A binder for this site on a DUF2019 domain-containing protein from Eubacteriales faced a mixed chemical problem. The largely helical surface set aromatic and aliphatic side chains among amides, charged groups and loop backbone, and covering nonpolar atoms on such a surface risks stripping water from their polar neighbours. All structures and binding outcomes described here were computed, not measured.

The target sequence was: MSDINAIILEFVDASINNGIAQENGNSNQANKFYRVIQKKIKWLNEHGEICNPIFLKLLHHENDYVRYYTACALLHAKNNDALDTLLALTEKKGLVGFSSKMTIKEYKEGNI

The starting nanobody was: QVQLQESGGGLVQSGGSLRLSCAASRNISIIASMGWYRQAPGNQRELVASIIDDDSTNYVDSVKGRFTISRDIAENTVYLQMNSLNPEDTAVYYCKGMFFNPGEFKDYWGKGTQVTVSS

The predicted pose of the binder on its target:
Amino acid sequence: MSDINAIILEFVDASINNGIAQENGNSNQANKFYRVIQKKIKWLNEHGEICNPIFLKLLHHENDYVRYYTACALLHAKNNDALDTLLALTEKKGLVGFSSKMTIKEYKEGNI
Amino acid sequence: QVQLQESGGGLVQSGGSLRLSCAASRNISIIASMGWYRQAPGNQRELVASIIDDDSTNYVDSVKGRFTISRDIAENTVYLQMNSLNPEDTAVYYCKGMFFNPGEFKDYWGKGTQVTVSS
């Protein structure tokens, strides 16, 4: 088993659980999973795997929070598909739509 | 930092109505979720109603049809209209704001307002 497959599985799982916690109003649990997400993204960046095709396909995952965090990870690299994904997510109901709007705002303001 | 201040609590007879207000010190349009929680003596604090930025709402079953959460962005205020009150609604009601700080959420709580429903 390659390290990247395990990292991607953990990233996907943490993204899904982060979304569940957000929608339940559980900020502490959401933040716990967010830190896992950040650790996996950092690993991908440090190992040059952020553009791995397996990871890139997550922009089209069935779960919108997986799509959201994948787009966030790719946004700092100026990936055009990542921005398009965030723009599409702004139309979604719930907190994923809100998070996408705030992320696009920070990106356009040069804060990320 | 966000400060939340509740008002509108008090004593009311069963069947009566109250409207709670929660004023925020910052623009509520940047808040991910606003909500009302309540805590009766000896019980855990429970969600009553919540509202997010797209005005989607959620209610605990025991208040559906009787309580309405709403917000006024211009006044930076979230409201809880409470109708058909009964003694089981007696509790301290707390306003909560869940703020998105890119990547993390932070909760802010009001100090609470007492609602007492007499039979």
């Amino acid at each position: 088993m390659s390290d990247i497959n395990a990292i991607i599985l953990e990233f996907v799982d943490a993204s899904i659980n982060n979304g569940i916690a957000q929608e339940n109003g559980n900020s502490n649990q959401a933040n716990k999973f967010y830190r896992v997400i950040q650790k996996k993204i950092k690993w991908l960046n440090e190992h040059g795997e952020i553009c791995n095709p397996i990871f890139l396909k997550l922009l089209h995952h069935e779960n919108d929070y997986v799509r959201y965090y994948t787009a966030c990870a790719l946004l700092h690299a100026k990936n055009n598909d990542a921005l398009d994904t965030l723009l599409a997510l702004t139309e979604k109901k719930g907190l994923v739509g809100f998070s996408s709007k705030m992320t696009i705002k920070e990106y356009k303001e040069g804060n990320i | 930092q966000v400060q939340l201040q509740e008002s509108g609590g008090g004593l009311v007879q069963s069947g009566g109505s109250l409207r709670l207000s929660c004023a925020a010190s910052r623009n509520i349009s940047i808040i991910a979720s606003m909500g009302w929680y309540r805590q009766a003596p000896g019980n855990q604090r429970e969600l009553v109603a919540s509202i997010i930025d797209d005005d989607s709402t959620n209610y605990v079953d025991s208040v559906k049809g009787r309580f309405t959460i709403s917000r006024d962005i211009a006044e930076n205020t979230v409201y809880l209209q409470m109708n058909s009150l009964n003694p089981e609604d007696t509790a301290v009601y707390y306003c909560k704001g869940m703020f998105f700080n890119p990547g993390e959420f932070k909760d802010y709580w009001g100090k609470g307002t007492q609602v007492t429903v007499s039979s």

Residues were numbered sequentially along each chain, not by an antibody scheme. A script chose the swaps, making each variant from the current lead, the best design so far.

The first variant combined p.Asp54Glu in CDR2 with p.Lys96Leu in CDR3. The original residues hydrogen-bonded to the backbone of target Gly94 and Gly25, respectively. The pair was disfavored by the calculation, and no reliable pose emerged. Leucine cannot supply lysine's side-chain hydrogen bond, and glutamate may have been too long, but their effects were not separated.

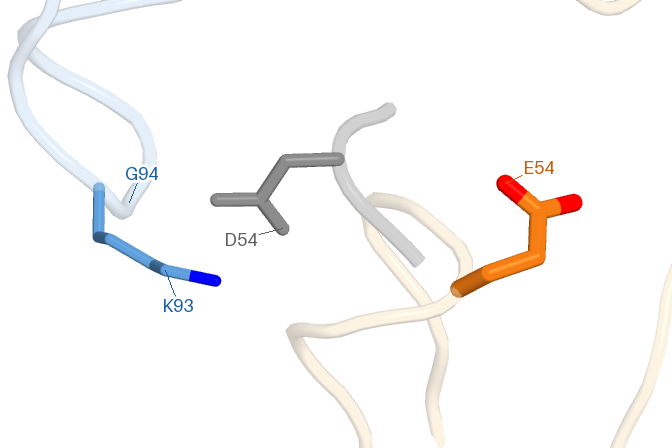
The p.Asp54Glu swap is overlaid on the earlier pose near target Lys93 and Gly94, with the old side chain gray, the new one orange and target residues blue. Each close-up shows one of several predicted models, with close polar atoms joined by dashes; the text goes by what most predictions agree on, which may be fewer bonds.

Next, p.Asp54Ala and p.Lys96Leu altered the same positions, alongside p.Ile30Leu and p.Met98Asp. Binder Ile30 had grazed target Phe98, while Met98 lay against target Gly25 and Ser27. This variant underperformed badly in silico and could not be placed with confidence. Removing hydrogen-bonding groups while putting a charge at a packed position was plausibly costly.

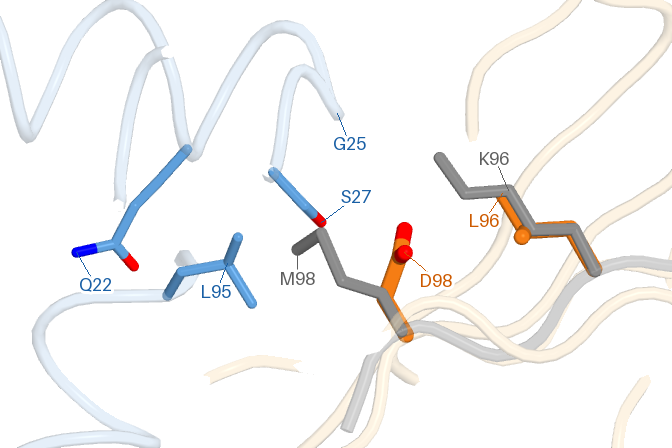
The swaps p.Met98Asp and p.Lys96Leu are overlaid on the earlier pose near target Gln22, Gly25, Ser27 and Leu95.

The single swap p.Pro102Leu replaced a CDR3 proline that rested on target Glu106. It was expected to enhance affinity, and the variant became the current lead. The leucine only brushed target Tyr34, so contacts did not explain the gain; release of proline's backbone constraint was one possibility.

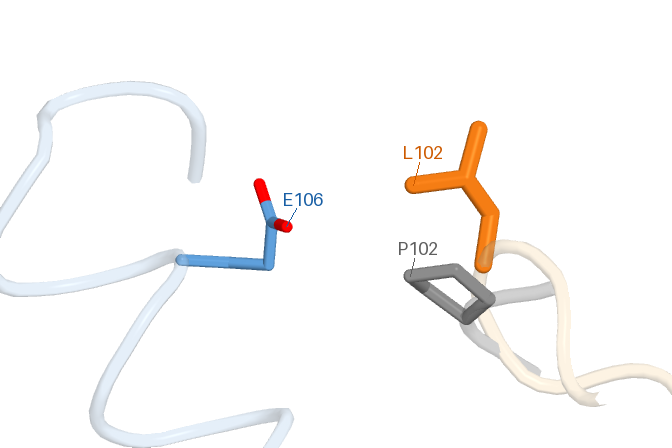
The p.Pro102Leu swap is shown beside target Glu106.

Another variant paired p.Ile31Met with p.Phe105Ser. Binder Ile31 scarcely reached target Phe98, whereas Phe105 packed against target Gln22 and Ser27 and bonded through its backbone to Asn31. The calculation strongly disfavored the pair and gave no dependable pose. Loss of the aromatic ring seemed the likelier cause, though it was not isolated.

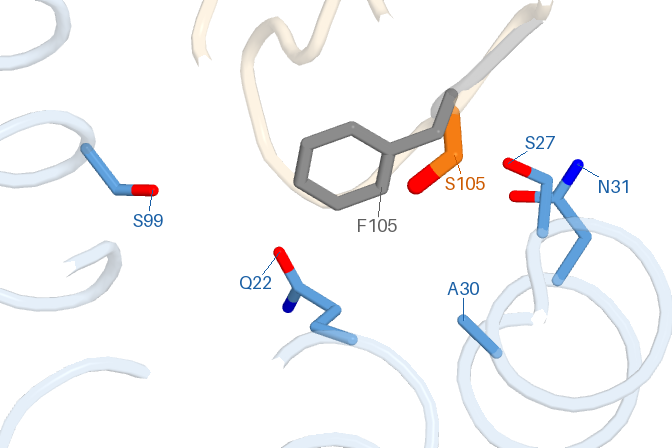
The p.Phe105Ser swap is shown with target Gln22, Ser27 and Asn31.

The swaps p.Ala32Ile, p.Asp53Met and p.Glu104Ser came together. Binder Ala32 and Asp53 had both contacted target Phe98, with Asp53 also salt-bridged to target Lys101; binder Glu104 lay on target Asn31 and Tyr34 and paired with Arg35. Affinity was expected to fall sharply. In a shifted pose, Ile32 and Met53 met target Leu95, Met53 retained target Phe98, and Ser104 barely reached target Asn31. The new packing apparently did not offset the displacement and lost salt bridges.

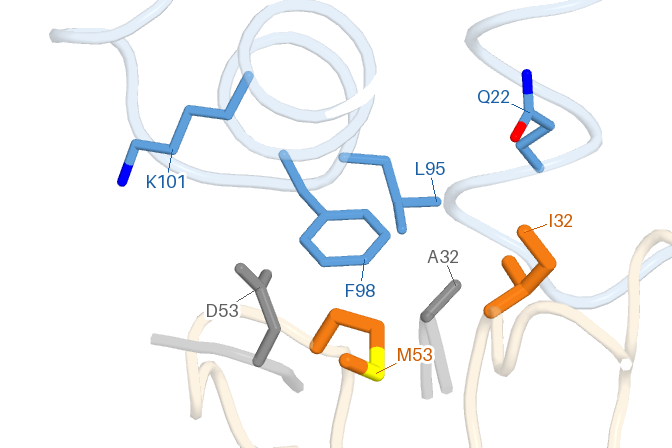
The swaps p.Asp53Met and p.Ala32Ile are shown with target Leu95, Phe98 and Lys101.

The following variant carried p.Ala32Gly, p.Ser33Gln and p.Phe105Trp. Binder Ala32 sat against target Phe98, Ser33 had no stable partner, and Phe105 covered target Gln22 and Ser27. It outperformed the current lead in silico and replaced it. Trp105 kept the phenylalanine's contacts, hydrogen-bonded to target Gln22 and extended onto target Leu95 and Phe98, while Gly32 and Gln33 touched the target only lightly. The larger indole probably helped, perhaps with room provided by glycine, but the gain belonged to the set.

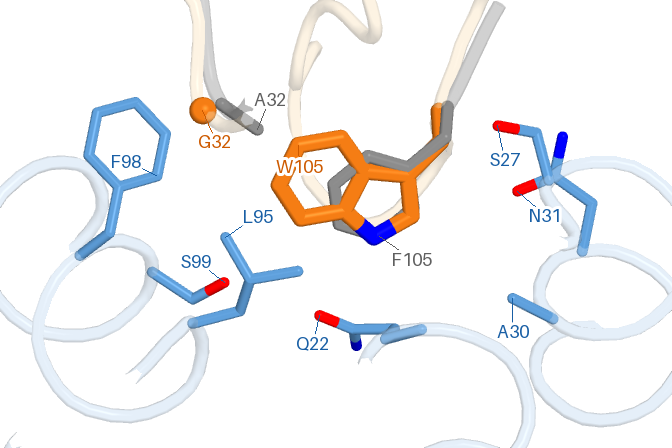
The swaps p.Phe105Trp and p.Ala32Gly are shown with target Gln22, Ser27, Leu95 and Phe98.

In CDR1, p.Ile28Thr changed a residue without lasting target contact, and p.Ile30Asn one that skimmed target Phe98. The calculation favored the pair, and both were kept. Thr28 still had no partner, and Asn30 merely brushed target Phe98 and Met102. The contacts offered little explanation, although polar side chains may have suited the interface's edge.

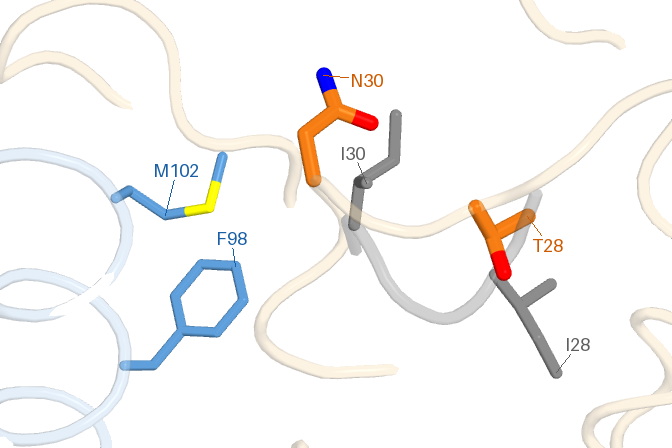
The swaps p.Ile30Asn and p.Ile28Thr are shown with target Phe98 and Met102.

Then came p.Ser56Ile, p.Phe99Ala, p.Glu104Leu and p.Lys106Ser. Binder Ser56 had grazed target Lys93, and Glu104 engaged target Asn31, Tyr34 and Arg35; binder Phe99 and Lys106 had no steady partners. The combination was expected to enhance affinity and was carried forward. Ile56 packed against target Lys93, Leu104 held target Asn31 and Tyr34 without the salt bridge, Ser106 skimmed target Ser27, and Ala99 remained unengaged. Elsewhere, binder Gln33 gained a hydrogen bond to the target Gln22 backbone, while binder Asp53 and Asp54 lost their respective contacts with target Phe98 and Gly94. Nonpolar packing on lysine's methylenes and tyrosine's ring may have outweighed these losses.

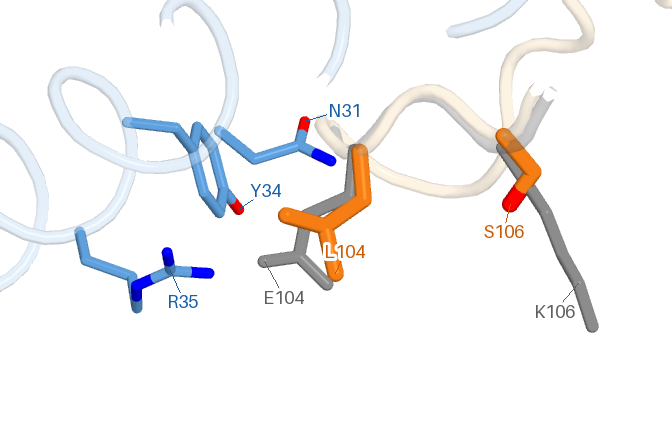
The swaps p.Glu104Leu and p.Lys106Ser are shown with target Asn31, Tyr34 and Arg35.

On its own, p.Trp105Tyr replaced the indole spanning target Gln22, Ser27, Leu95 and Phe98. This variant underperformed in silico. Tyrosine preserved the hydrogen bonds to target Gln22 and Asn31 but no longer packed against Leu95 or Phe98, suggesting that tryptophan's advantage lay in reaching that hydrophobic patch.

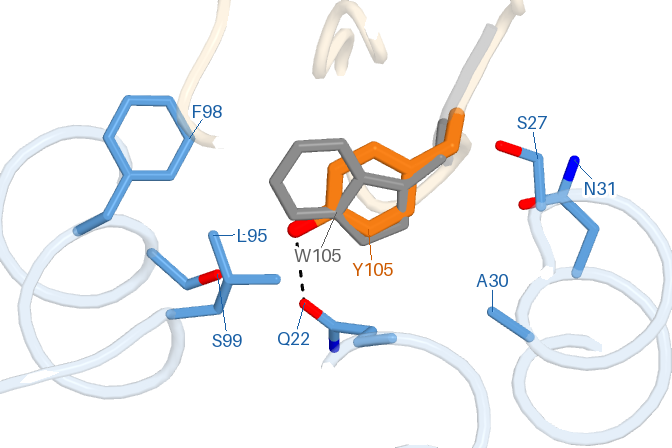
The p.Trp105Tyr swap is shown with target Gln22, Asn31, Leu95 and Phe98.

The p.Trp105Tyr swap recurred with p.Leu102Phe, p.Gly103Ala and p.Leu104Ile. In the current lead, Leu102 now rested on target Glu106 and bonded through its backbone to target Tyr34; binder Gly103 grazed target Asn31 and Tyr34, which Leu104 contacted more firmly. The set was heavily disfavored by the calculation. Phe102 added target Asn111 and Ile112, Ala103 settled on target Tyr34, and Ile104 kept leucine's partners, but Tyr105 again missed the hydrophobic patch. The further penalty, unexplained by contacts, might have reflected loop strain.

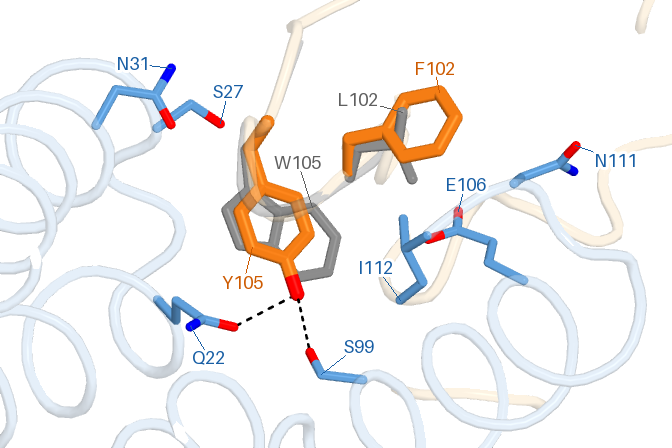
The swaps p.Trp105Tyr and p.Leu102Phe are shown with target Gln22, Ser99, Glu106, Asn111 and Ile112.

A further variant joined p.Trp105Ile, at the same broadly packed position, to p.Ser29Arg and p.Ile31Asp. Both original CDR1 residues had brushed target Phe98, and Ser29 also approached target Met102 and Lys105. These swaps were expected to reduce affinity greatly. Arg29 and Asp31 stayed marginal, Ile105 lacked the packing on target Leu95 and Phe98, and binder Phe100 traded target Ser99 and Met102 for Gln22. The smaller side chain at 105 may have let the neighbouring packing rearrange.

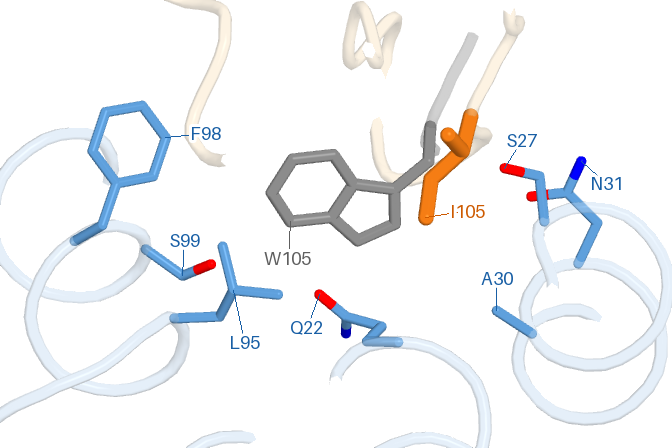
The p.Trp105Ile swap is shown with target Gln22, Ser27, Leu95 and Phe98.

The swaps p.Gly32Asn, p.Asp55Ser and p.Leu102Thr involved all three CDRs. Binder Gly32 had skimmed target Leu95 and Phe98, Asp55 formed a salt bridge with target Lys93, and Leu102 engaged target Tyr34 and Glu106. In silico, the variant fell far below the current lead. Asn32 packed against target Phe98, but Ser55 had no partner and Thr102 only grazed target Tyr34. The lost charge pair and weakened CDR3 contacts could both have contributed.

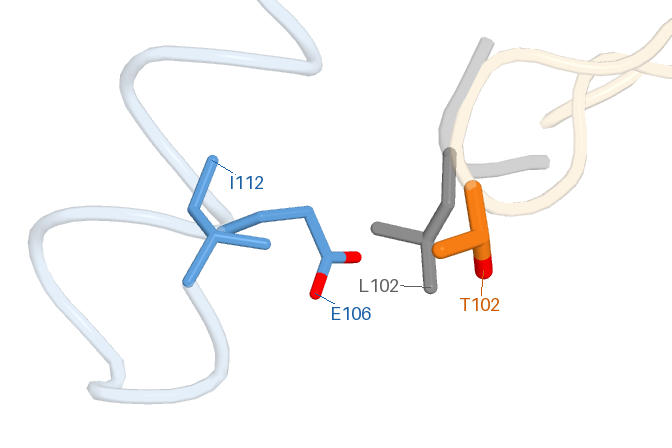
The p.Leu102Thr swap is shown with target Glu106 and Ile112.

With p.Asn30Leu, p.Ile31Glu and p.Asp107Ser, the changes fell on CDR1 residues lightly touching target Phe98 and on an aspartate hydrogen-bonded to target Ser27. The calculation disfavored them by a wide margin, leaving the pose uncertain. Serine may have been too short to keep that bond, though the CDR1 swaps could equally have mattered.

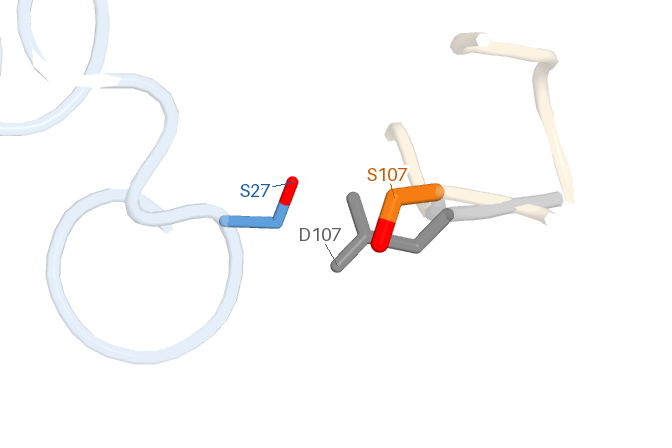
The p.Asp107Ser swap is overlaid on the earlier pose beside target Ser27.

The lone swap p.Asp53Asn neutralized a residue that now hydrogen-bonded to the backbone of target Gly94. Predicted affinity was essentially unchanged, and the current lead stood. Asparagine made the same bond, implying that the charge was dispensable here.

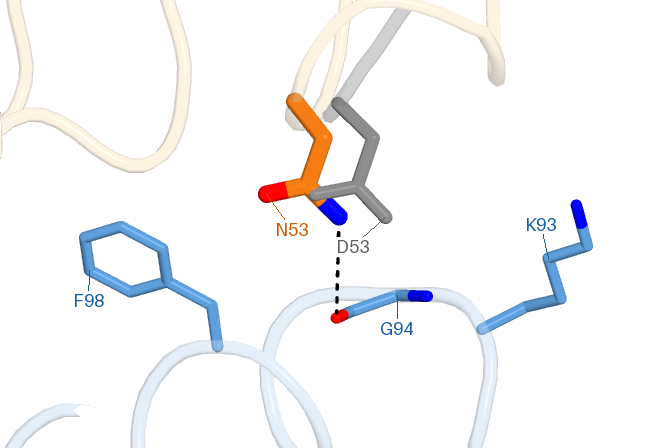
The p.Asp53Asn swap is shown with target Lys93, Gly94 and Phe98.

Another combination comprised p.Ser29Asp, p.Gly32Asp, p.Leu102Phe and p.Leu104Ile. The serine and glycine had bordered target Phe98, while the leucines between them contacted target Asn31, Tyr34 and Glu106. It underperformed severely in silico, without a trustworthy pose. Carboxylates beside a hydrophobic patch were a plausible liability, but both CDR3 swaps had also appeared in an earlier, strongly disfavored variant.

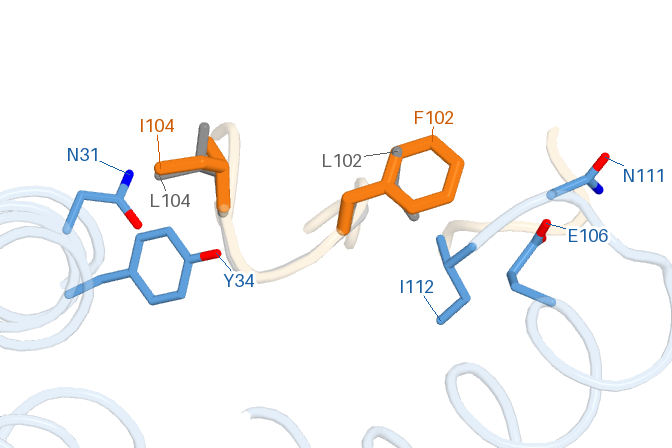
The swaps p.Leu102Phe and p.Leu104Ile are shown with target Asn31, Tyr34 and Glu106.

The same leucines, lying against target Glu106, Asn31 and Tyr34, were changed by p.Leu102Ile and p.Leu104Pro. The calculation showed no clear preference, and neither swap was kept. Ile102 packed against target Met102 and Glu106, and Pro104 against target Tyr34, so other aliphatic shapes apparently served about as well.

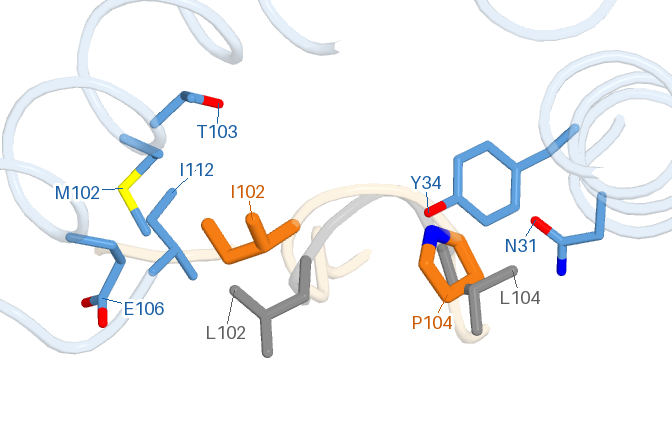
The swaps p.Leu102Ile and p.Leu104Pro are shown with target Tyr34, Met102 and Glu106.

The best design overall carried p.Ile28Thr, p.Ile30Asn, p.Ala32Gly, p.Ser33Gln, p.Ser56Ile, p.Phe99Ala, p.Pro102Leu, p.Glu104Leu, p.Phe105Trp and p.Lys106Ser. It far outperformed the starting nanobody in silico and had a confidently modelled interface.

Its sequence was: QVQLQESGGGLVQSGGSLRLSCAASRNTSNIGQMGWYRQAPGNQRELVASIIDDDITNYVDSVKGRFTISRDIAENTVYLQMNSLNPEDTAVYYCKGMAFNLGLWSDYWGKGTQVTVSS

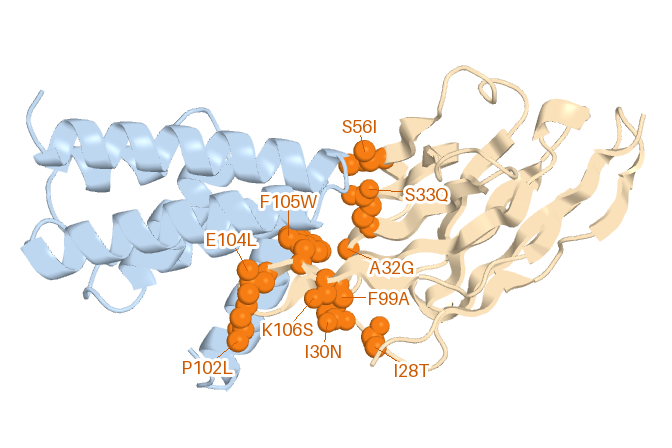
The whole final complex is shown with the target pale blue, the binder pale orange and side chains differing from the start as orange spheres.

Taken together, the predictions favored an interface centred on CDR3. The clearest preference was for tryptophan at binder position 105, which hydrogen-bonded to target Gln22 while covering Leu95 and Phe98. Nearby, the ring of binder Phe100 lay on target Phe98, Ser99 and Met102, and binder Met98 on target Gly25. Aliphatic residues suited binder positions 102 and 104, with leucine preferred to proline at 102, and binder Ile56 and Asp55 offered target Lys93 both nonpolar surface and a countercharge. Binder Ile52 covered target Gly94 and Leu95. Hydrogen-bonding residues at binder positions 33, 53, 96 and 107 addressed the target's backbone and Ser27, with an amide as acceptable as an acid at 53.

The predictions disfavored smaller replacements for Trp105. They also went against variants that put bulk at binder position 32, introduced acids into CDR1, or removed binder Asp55, Lys96 or Asp107, although those cautions rested entirely on combined swaps.